Mutations in a helical minibinder against a Flavobacteriaceae DUF3108 protein

The surface covered by the binder was a patch of loops and neighboring strands on a DUF3108 domain-containing protein from Flavobacteriaceae, where aromatic side chains lay among acidic ones. All structures and outcomes described here were predicted computationally, and none was tested by experiment.

Target sequence: MKKILNIFTLILIFNIGKSFGQDTIRLKGHLRETFLLESFELYPDKTFKWTNEYDLSWSEYGEYKIEKNKLTFDFYIWMWKPTSMSIKDSISKVPKKLSTRIFEIDEKRIYPITEKGKRVIKMKDPYYRRKWSWLFGNKYEYKIMADKKL

Starting sequence of the 85-residue binder: SLEEEIAELRPQLNALADRLVEAGAAEEVYRLARALMASFGGASEEEIAESFRRIREASGDPEVDRIEAEFLRLFRRRREVLRRA

Predicted starting complex, target first:
């Protein structure tokens, strides 16, 4: 039963992908070009899967919207032990979203934005500490790149 | 490279987390994962031990003690890799 539920969730996600496969957009966030921190999978039904790639991997799910050059993620669900419900159905049962992340789109790249609308291009490196960080800072370029135009 | 060594440890840590989730501690494992991310790898062994106390309370499975020992070994190895940077 425990492994059957996991298989059923994988089959459900696989079937959703088969129905809309060529429209799925995949984004990966890398620090200093090579260090993967997070990824997104954007599905044709406007749901998404976000995956943390740092220490432990887990996923969160929600709905996204693209309006001109703005990409909004509304996070509704984290699931470590998935249910038989689809992502869409699971969201409909949740009374309140968990959080929102907003990005500005430039072709294949998305940028986090501040409350004032400024692009965020650097963030702290969790693993790399340069020798003179107290003088030169410890923030490095963070790129979130899609596999196709948004 | 150092990024590659850290990336090799992640599947091993994930496998331990999966066993804890299968043992019934999914919520507490999620809280541990969130805490590790928020600390950018700076979580103390005491903070990890506190997380495992909550995992034991949620699970009751005696395997949790063995999993904790392996988790700490991998986390210490991760720290050693980072210290060389």
């Amino acid at each position: 039963m425990k492994k059957i539920l996991n298989i059923f969730t994988l089959i459900l996600i696989f079937n959703i992908g088969k129905s809309f496969g060529q429209d799925t957009i995949r984004l990966k966030g890398h620090l200093r070009e090579t260090f993967l921190l997070e990824s997104f999978e954007l599905y044709p039904d406007k749901t998404f899967k976000w995956t943390n790639e740092y220490d432990l991997s887990w996923s969160e799910y929600g709905e996204y919207k693209i309006e001109k050059n703005k990409l909004t993620f509304d996070f509704y669900i984290w699931m470590w032990k998935p249910t038989s419900m689809s992502i869409k159905d699971s969201i409909s049962k949740v009374p309140k979203k968990l959080s929102t992340r907003i990005f500005e789109i430039d072709e294949k790249r998305i940028y986090p934005i501040t409350e004032k609308g400024k692009r965020v291009i650097k963030m702290k490196d969790p693993y790399y500490r340069r020798k003179w960080s107290w003088l030169f800072g410890n923030k490095y370029e963070y790129k979130i790149m899609a596999d196709k135009k948004l | 490279s150092l990024e590659e060594e850290i990336a090799e440890l992640r599947p091993q840590l994930n496998a331990l987390a999966d066993r804890l989730v299968e043992a019934g501690a999914a919520e507490e494992v999620y809280r541990l994962a969130r805490a590790l991310m928020a600390s950018f790898g700076g979580a103390s062994e005491e903070e990890i031990a506190e997380s495992f106390r909550r995992i034991r309370e949620a699970s009751g499975d005696p395997e949790v003690d063995r999993i904790e020992a392996e988790f700490l070994r991998l986390f210490r190895r991760r720290r050693e890799v980072l210290r060389r940077a």

Each candidate was compared with the parent sequence, the best design at that point. Mutated positions all belong to the binder.

Proline in place of Met37, in the loop after helix 2, was computed to be strongly unfavorable. Methionine had rested against target Tyr54 and Trp58, and the candidate had no reliable binding pose. Proline is shorter and restricts the backbone, either of which may have mattered in this background.

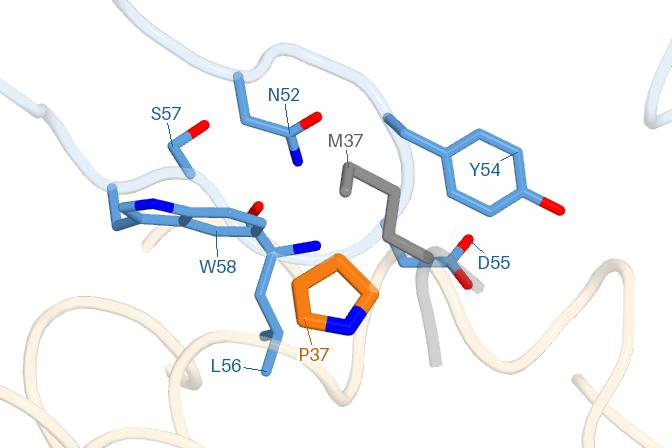
Proline at 37 overlaid on the parent pose near target Tyr54 and Trp58, with the old side chain gray, the new orange and target residues blue. Throughout, dashed lines are the polar contacts of just the one model drawn; only those that persist from model to model count as bonds in the text.

Alanine in place of Leu36, in the same loop, was computed to be highly unfavorable. Leucine had lain against target Leu56, and the complex became uncertain without it. A methyl group was probably too small to maintain this hydrophobic pairing.

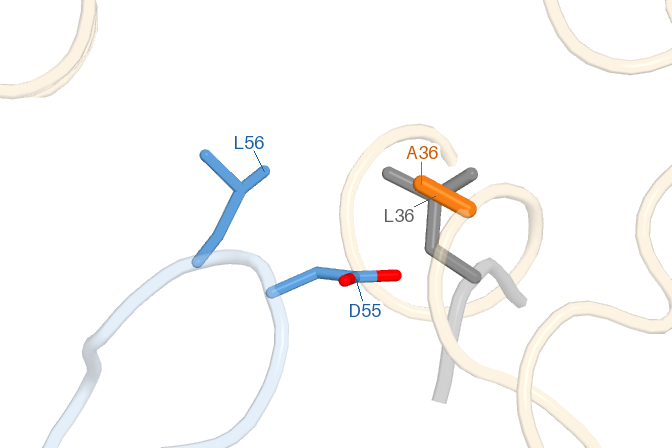
Alanine at 36 overlaid on the parent pose beside target Asp55 and Leu56.

Methionine in place of Arg10, leucine in place of Val21 and tryptophan in place of Arg78 were together computed to be very unfavorable. In helix 1, Arg10 had hydrogen-bonded to the backbone of target Glu53 and Val21 had met target Trp80. In helix 4, Arg78 had formed a salt bridge with target Asp55. No dependable pose emerged, and the loss of either arginine could not be separated from the change at 21.

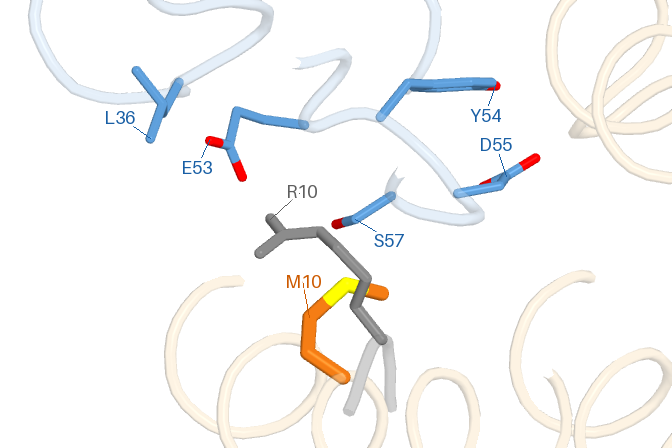
Methionine at 10 overlaid on the parent pose near target Glu53 and Ser57.

A candidate with tyrosine in place of Arg34, asparagine in place of Met37 and alanine in place of Glu45 was computed to be unfavorable. Arg34, in helix 2, had leaned on target Trp58 and paired with target Glu60, whereas Glu45, in helix 3, had no consistent partner. Losing that charge pair or the nonpolar methionine might explain why the placement became uncertain.

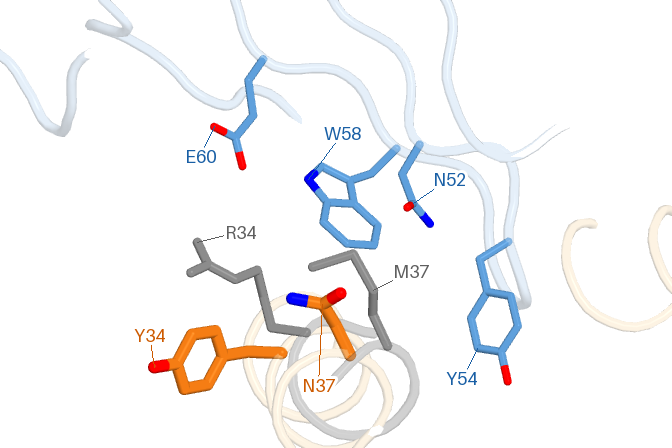
Tyrosine at 34 and asparagine at 37 overlaid on the parent pose near target Tyr54, Trp58 and Glu60.

Alanine in place of Glu3, glutamine in place of Asn14 and proline in place of Met37 were jointly computed to be strongly favorable, and this candidate became the parent sequence. In helix 1, Ala3 gave up a faint contact with target Thr34 and Phe35. Gln14 kept the hydrogen bond to the backbone of target Ser57, while the bond to the serine itself passed to binder Arg10. Pro37 lay against target Pro126 instead of Tyr54 and Trp58, and binder Phe40 lost its backbone bond to Tyr54. Since proline alone had been detrimental, its effect evidently depended on one or both accompanying mutations.

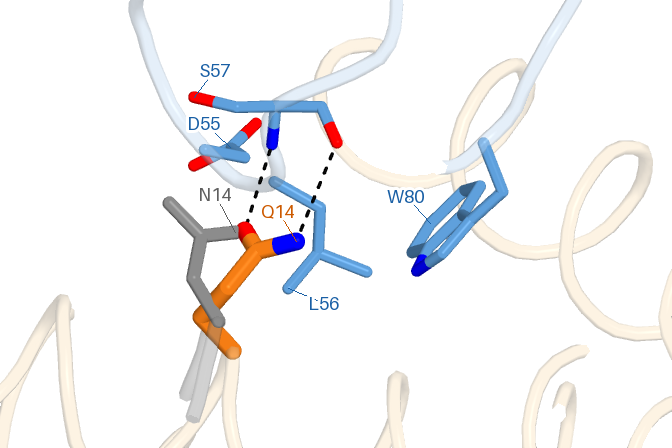
Glutamine at 14 with target Leu56, Ser57 and Trp80.

Phenylalanine in place of Leu13, in helix 1, was computed to be about neutral and was not retained. Leucine had grazed target Leu56, and the ring only grazed Leu56 and Asp55. Gains elsewhere, including binder Leu2 against target Phe35, may have been offset by losses such as binder Phe71 against Leu56.

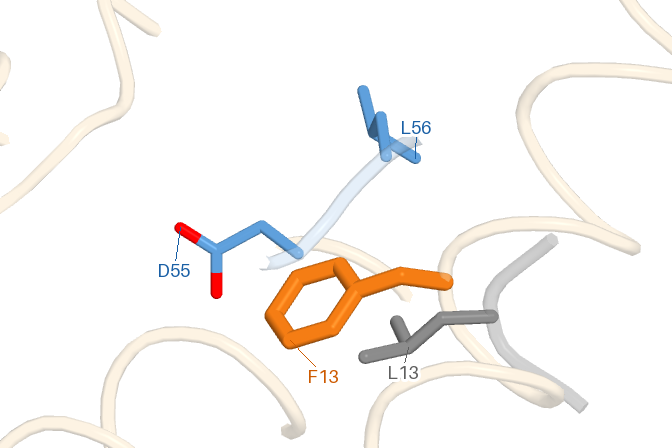
Phenylalanine at 13 beside target Asp55 and Leu56.

With valine in place of Gln14, the change was computed to be markedly unfavorable. Valine has no amide to bond with the backbone of target Ser57 and suits helices less well, which may explain the lack of a credible pose.

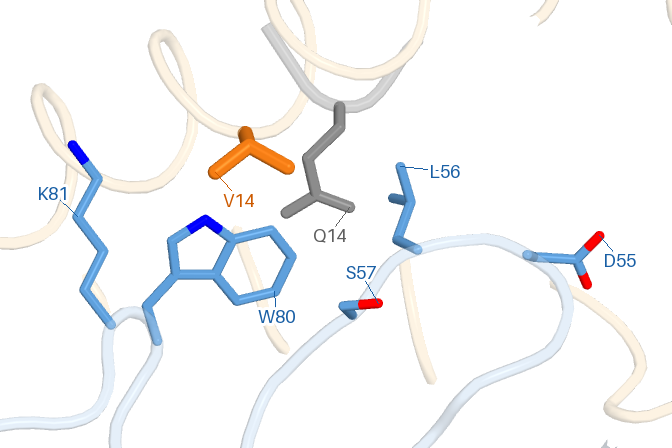
Valine at 14 overlaid on the parent pose near target Ser57 and Trp80.

Arginine in place of Leu82, in helix 4, was computed to be highly unfavorable. Leucine had nestled against target Phe35 and Tyr127, and the candidate could not be placed reliably. These rings presumably suited a compact nonpolar neighbor better than a long, charged one.

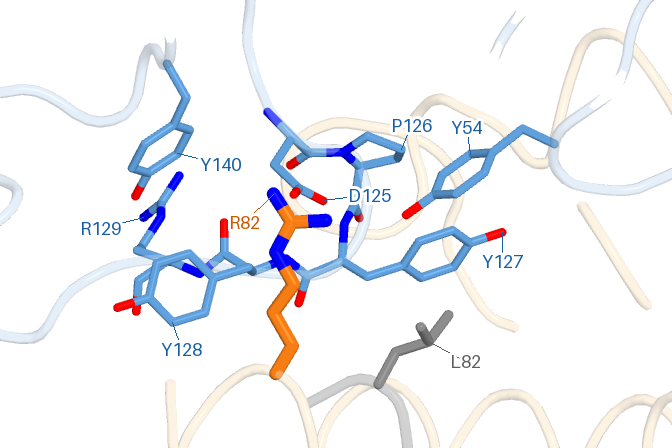
Arginine at 82 overlaid on the parent pose near target Pro126, Tyr127 and Tyr128.

Asparagine in place of Gln14, proline in place of Ala26 and methionine in place of Pro37 were computed to be very unfavorable as a set. The two reversions replaced the residues that met target Ser57 and Pro126, while Ala26, in helix 2, had only brushed target Trp78. Both restored residues had supported a pose in the starting design, so the new proline may also have contributed to the uncertain complex.

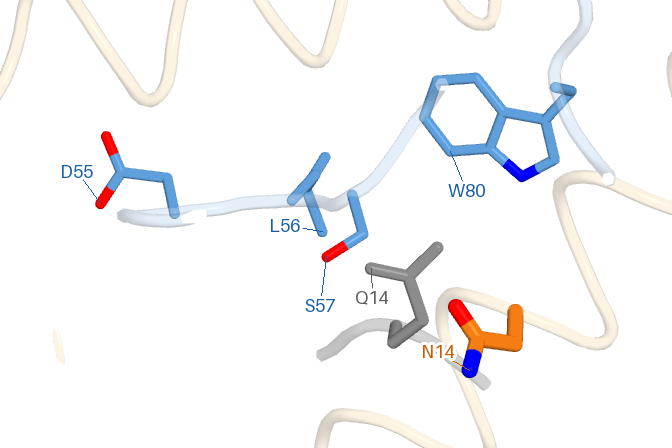
Asparagine at 14 overlaid on the parent pose near target Leu56 and Ser57.

The combination of asparagine in place of Gln14, alanine in place of Asp18 and alanine in place of Phe40 was computed to be strongly unfavorable. Asp18, in helix 1, had hydrogen-bonded to target Trp80 and touched Lys81, while Phe40, in the loop, had only skimmed target Pro126. No clear pose remained, possibly because alanine could not accept that bond, although the mutations were not separated.

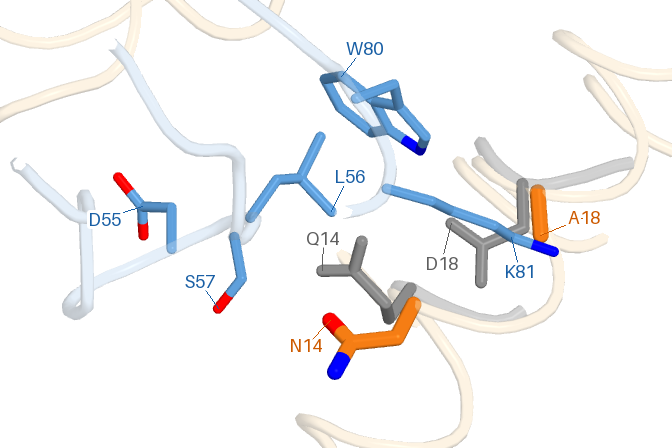
Asparagine at 14 and alanine at 18 overlaid on the parent pose near target Ser57, Trp80 and Lys81.

Leucine in place of Val21, this time alone, was computed to be highly unfavorable. Valine had fitted against target Trp80, and leucine yielded no trustworthy pose. Both are nonpolar, so the extra length or different branching was the likely cause.

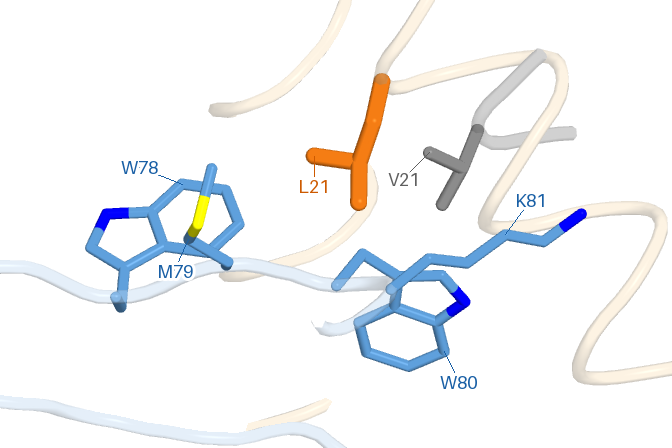
Leucine at 21 overlaid on the parent pose near target Trp78 and Trp80.

Serine in place of Val21 was computed to be markedly unfavorable. It still touched target Trp80, but the binder shifted. Pro37 reached target Trp58, while Arg10 lost its bonds to target Glu53 and Ser57 and Phe71 left target Leu56. Together with the leucine result, this suggested a need for both the size and the nonpolar character of valine.

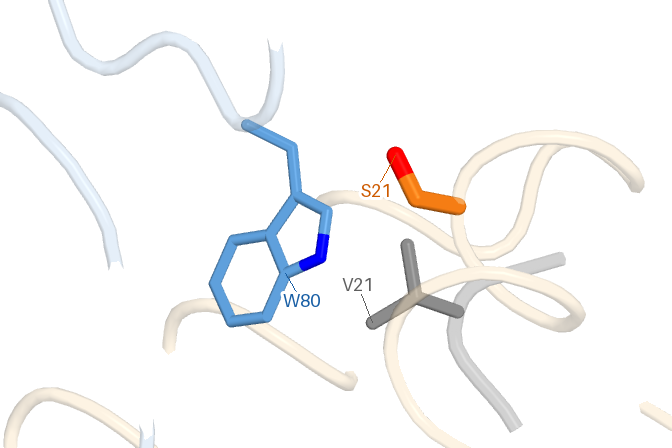
Serine at 21 beside target Trp80.

For aspartate in place of Leu13, the effect was computed to be very unfavorable, with no dependable pose. Leucine's slight contact with target Leu56 hardly explained this. Because phenylalanine had been tolerated, the trouble may have been a negative charge near target Asp55, or a weakened helix.

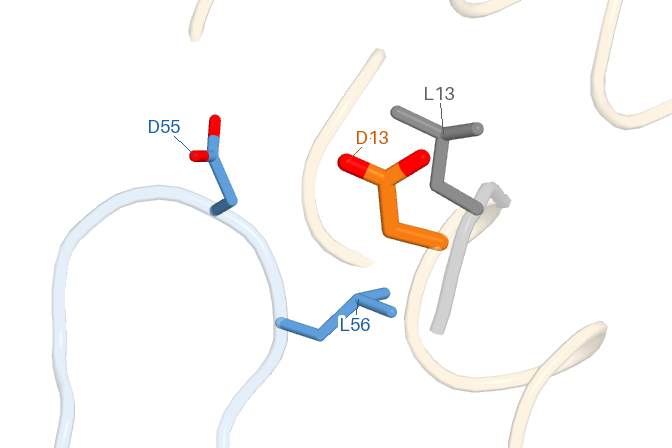
Aspartate at 13 overlaid on the parent pose beside target Asp55 and Leu56.

Methionine in place of Ala33, histidine in place of Arg78 and lysine in place of Leu82 were together computed to be strongly unfavorable. Ala33, in helix 2, had been tucked among target Leu56, Trp58 and Trp80, probably with little room to spare. Arg78 had bonded to target Asp55 and Tyr127, and lysine again put a charge at 82, near target Phe35 and Tyr127. Any of these could have left the pose unresolved.

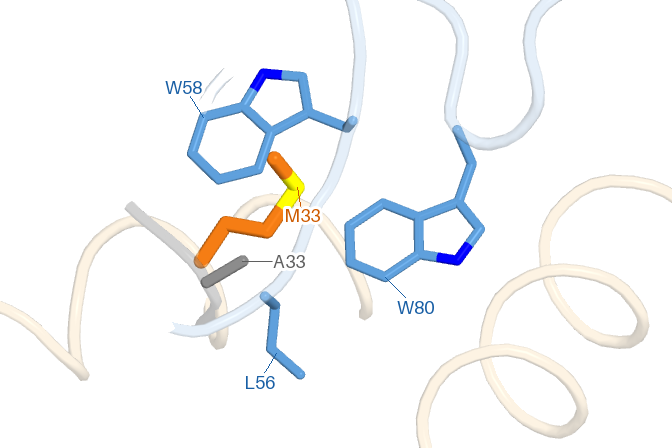
Methionine at 33 overlaid on the parent pose among target Leu56, Trp58 and Trp80.

A candidate carrying leucine in place of Arg10, phenylalanine in place of Asp18 and asparagine in place of Phe40 was computed to be highly unfavorable. Leucine could not reproduce the hydrogen bonds to target Glu53 and Ser57, nor phenylalanine the one to target Trp80. These losses seemed likelier causes of the unreliable pose than the change at the lightly engaged position 40.

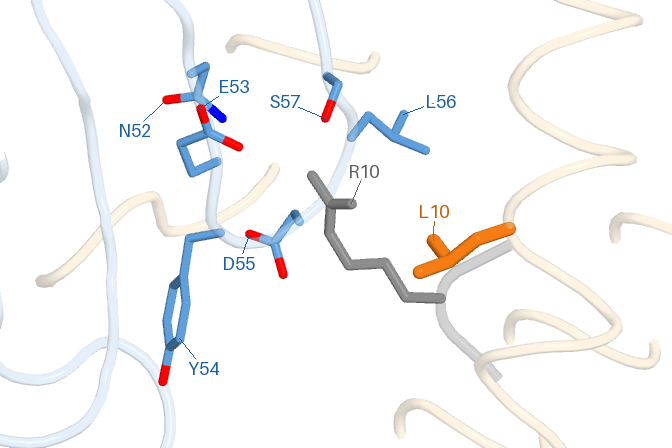
Leucine at 10 overlaid on the parent pose near target Glu53, Tyr54 and Ser57.

Asparagine in place of Glu27, in helix 2, was computed to make little difference, and the parent sequence was kept. Both side chains only skirted target Trp78. Binder Arg10 lost its bond to target Ser57 at no evident cost.

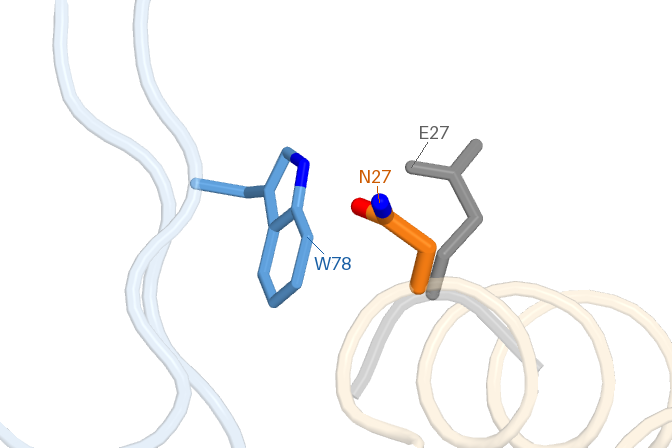
Asparagine at 27 beside target Trp78.

Glutamate in place of Pro11, in helix 1, was computed to be favorable and was carried forward. Neither residue had a lasting target contact. Binder Ala85 gained contact with target Phe35, and Arg78 lost its packing against target Asp55 but kept the salt bridge. These shifts did not clearly explain the gain, which may have come from a more regular helix once proline was gone.

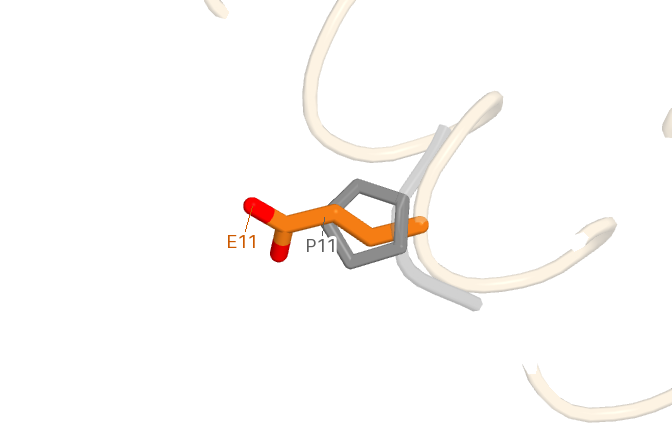
Glutamate at 11, with no target residue close enough to be drawn.

This candidate was the best overall, with a confidently modelled interface and a large predicted improvement on the starting design. It carried Ala3, Glu11, Gln14 and Pro37.

Final sequence: SLAEEIAELREQLQALADRLVEAGAAEEVYRLARALPASFGGASEEEIAESFRRIREASGDPEVDRIEAEFLRLFRRRREVLRRA

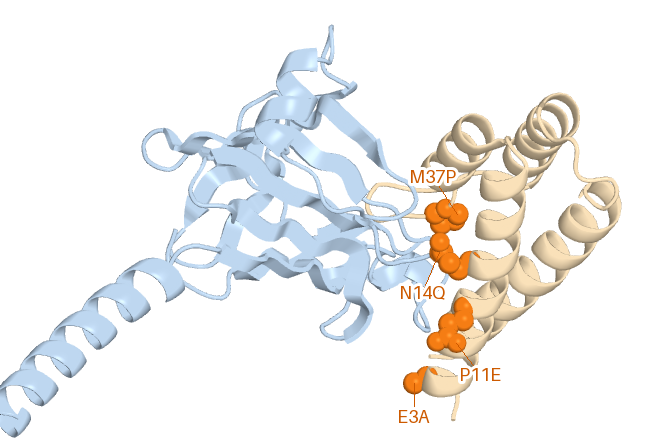
The final complex, with the target pale blue, the binder pale orange and the mutated side chains as orange spheres.

Overall, the predictions favored closely fitted nonpolar side chains around target Leu56, Trp58 and Trp80. Val21 and Leu36 had the most direct support, with Ala17, Val29, Tyr30, Ala33 and Phe71 completing the patch. Leu82 supplied a nonpolar partner for target Phe35 and Tyr127. Around these, the favored polar contacts ran from Gln14 to the target Ser57 backbone, Arg10 to the Glu53 backbone, Asp18 to Trp80 and Arg78 to Asp55, although the last three were only mutated in combinations. Pro37 was favored in the company of Ala3 and Gln14, and glutamate was preferred to proline at 11.

The predictions argued against leucine or serine at 21, alanine at 36, valine at 14, aspartate at 13, a positive charge at 82 and, less certainly, bulk at 33. Phenylalanine at 13 and asparagine at 27 were tolerated without benefit.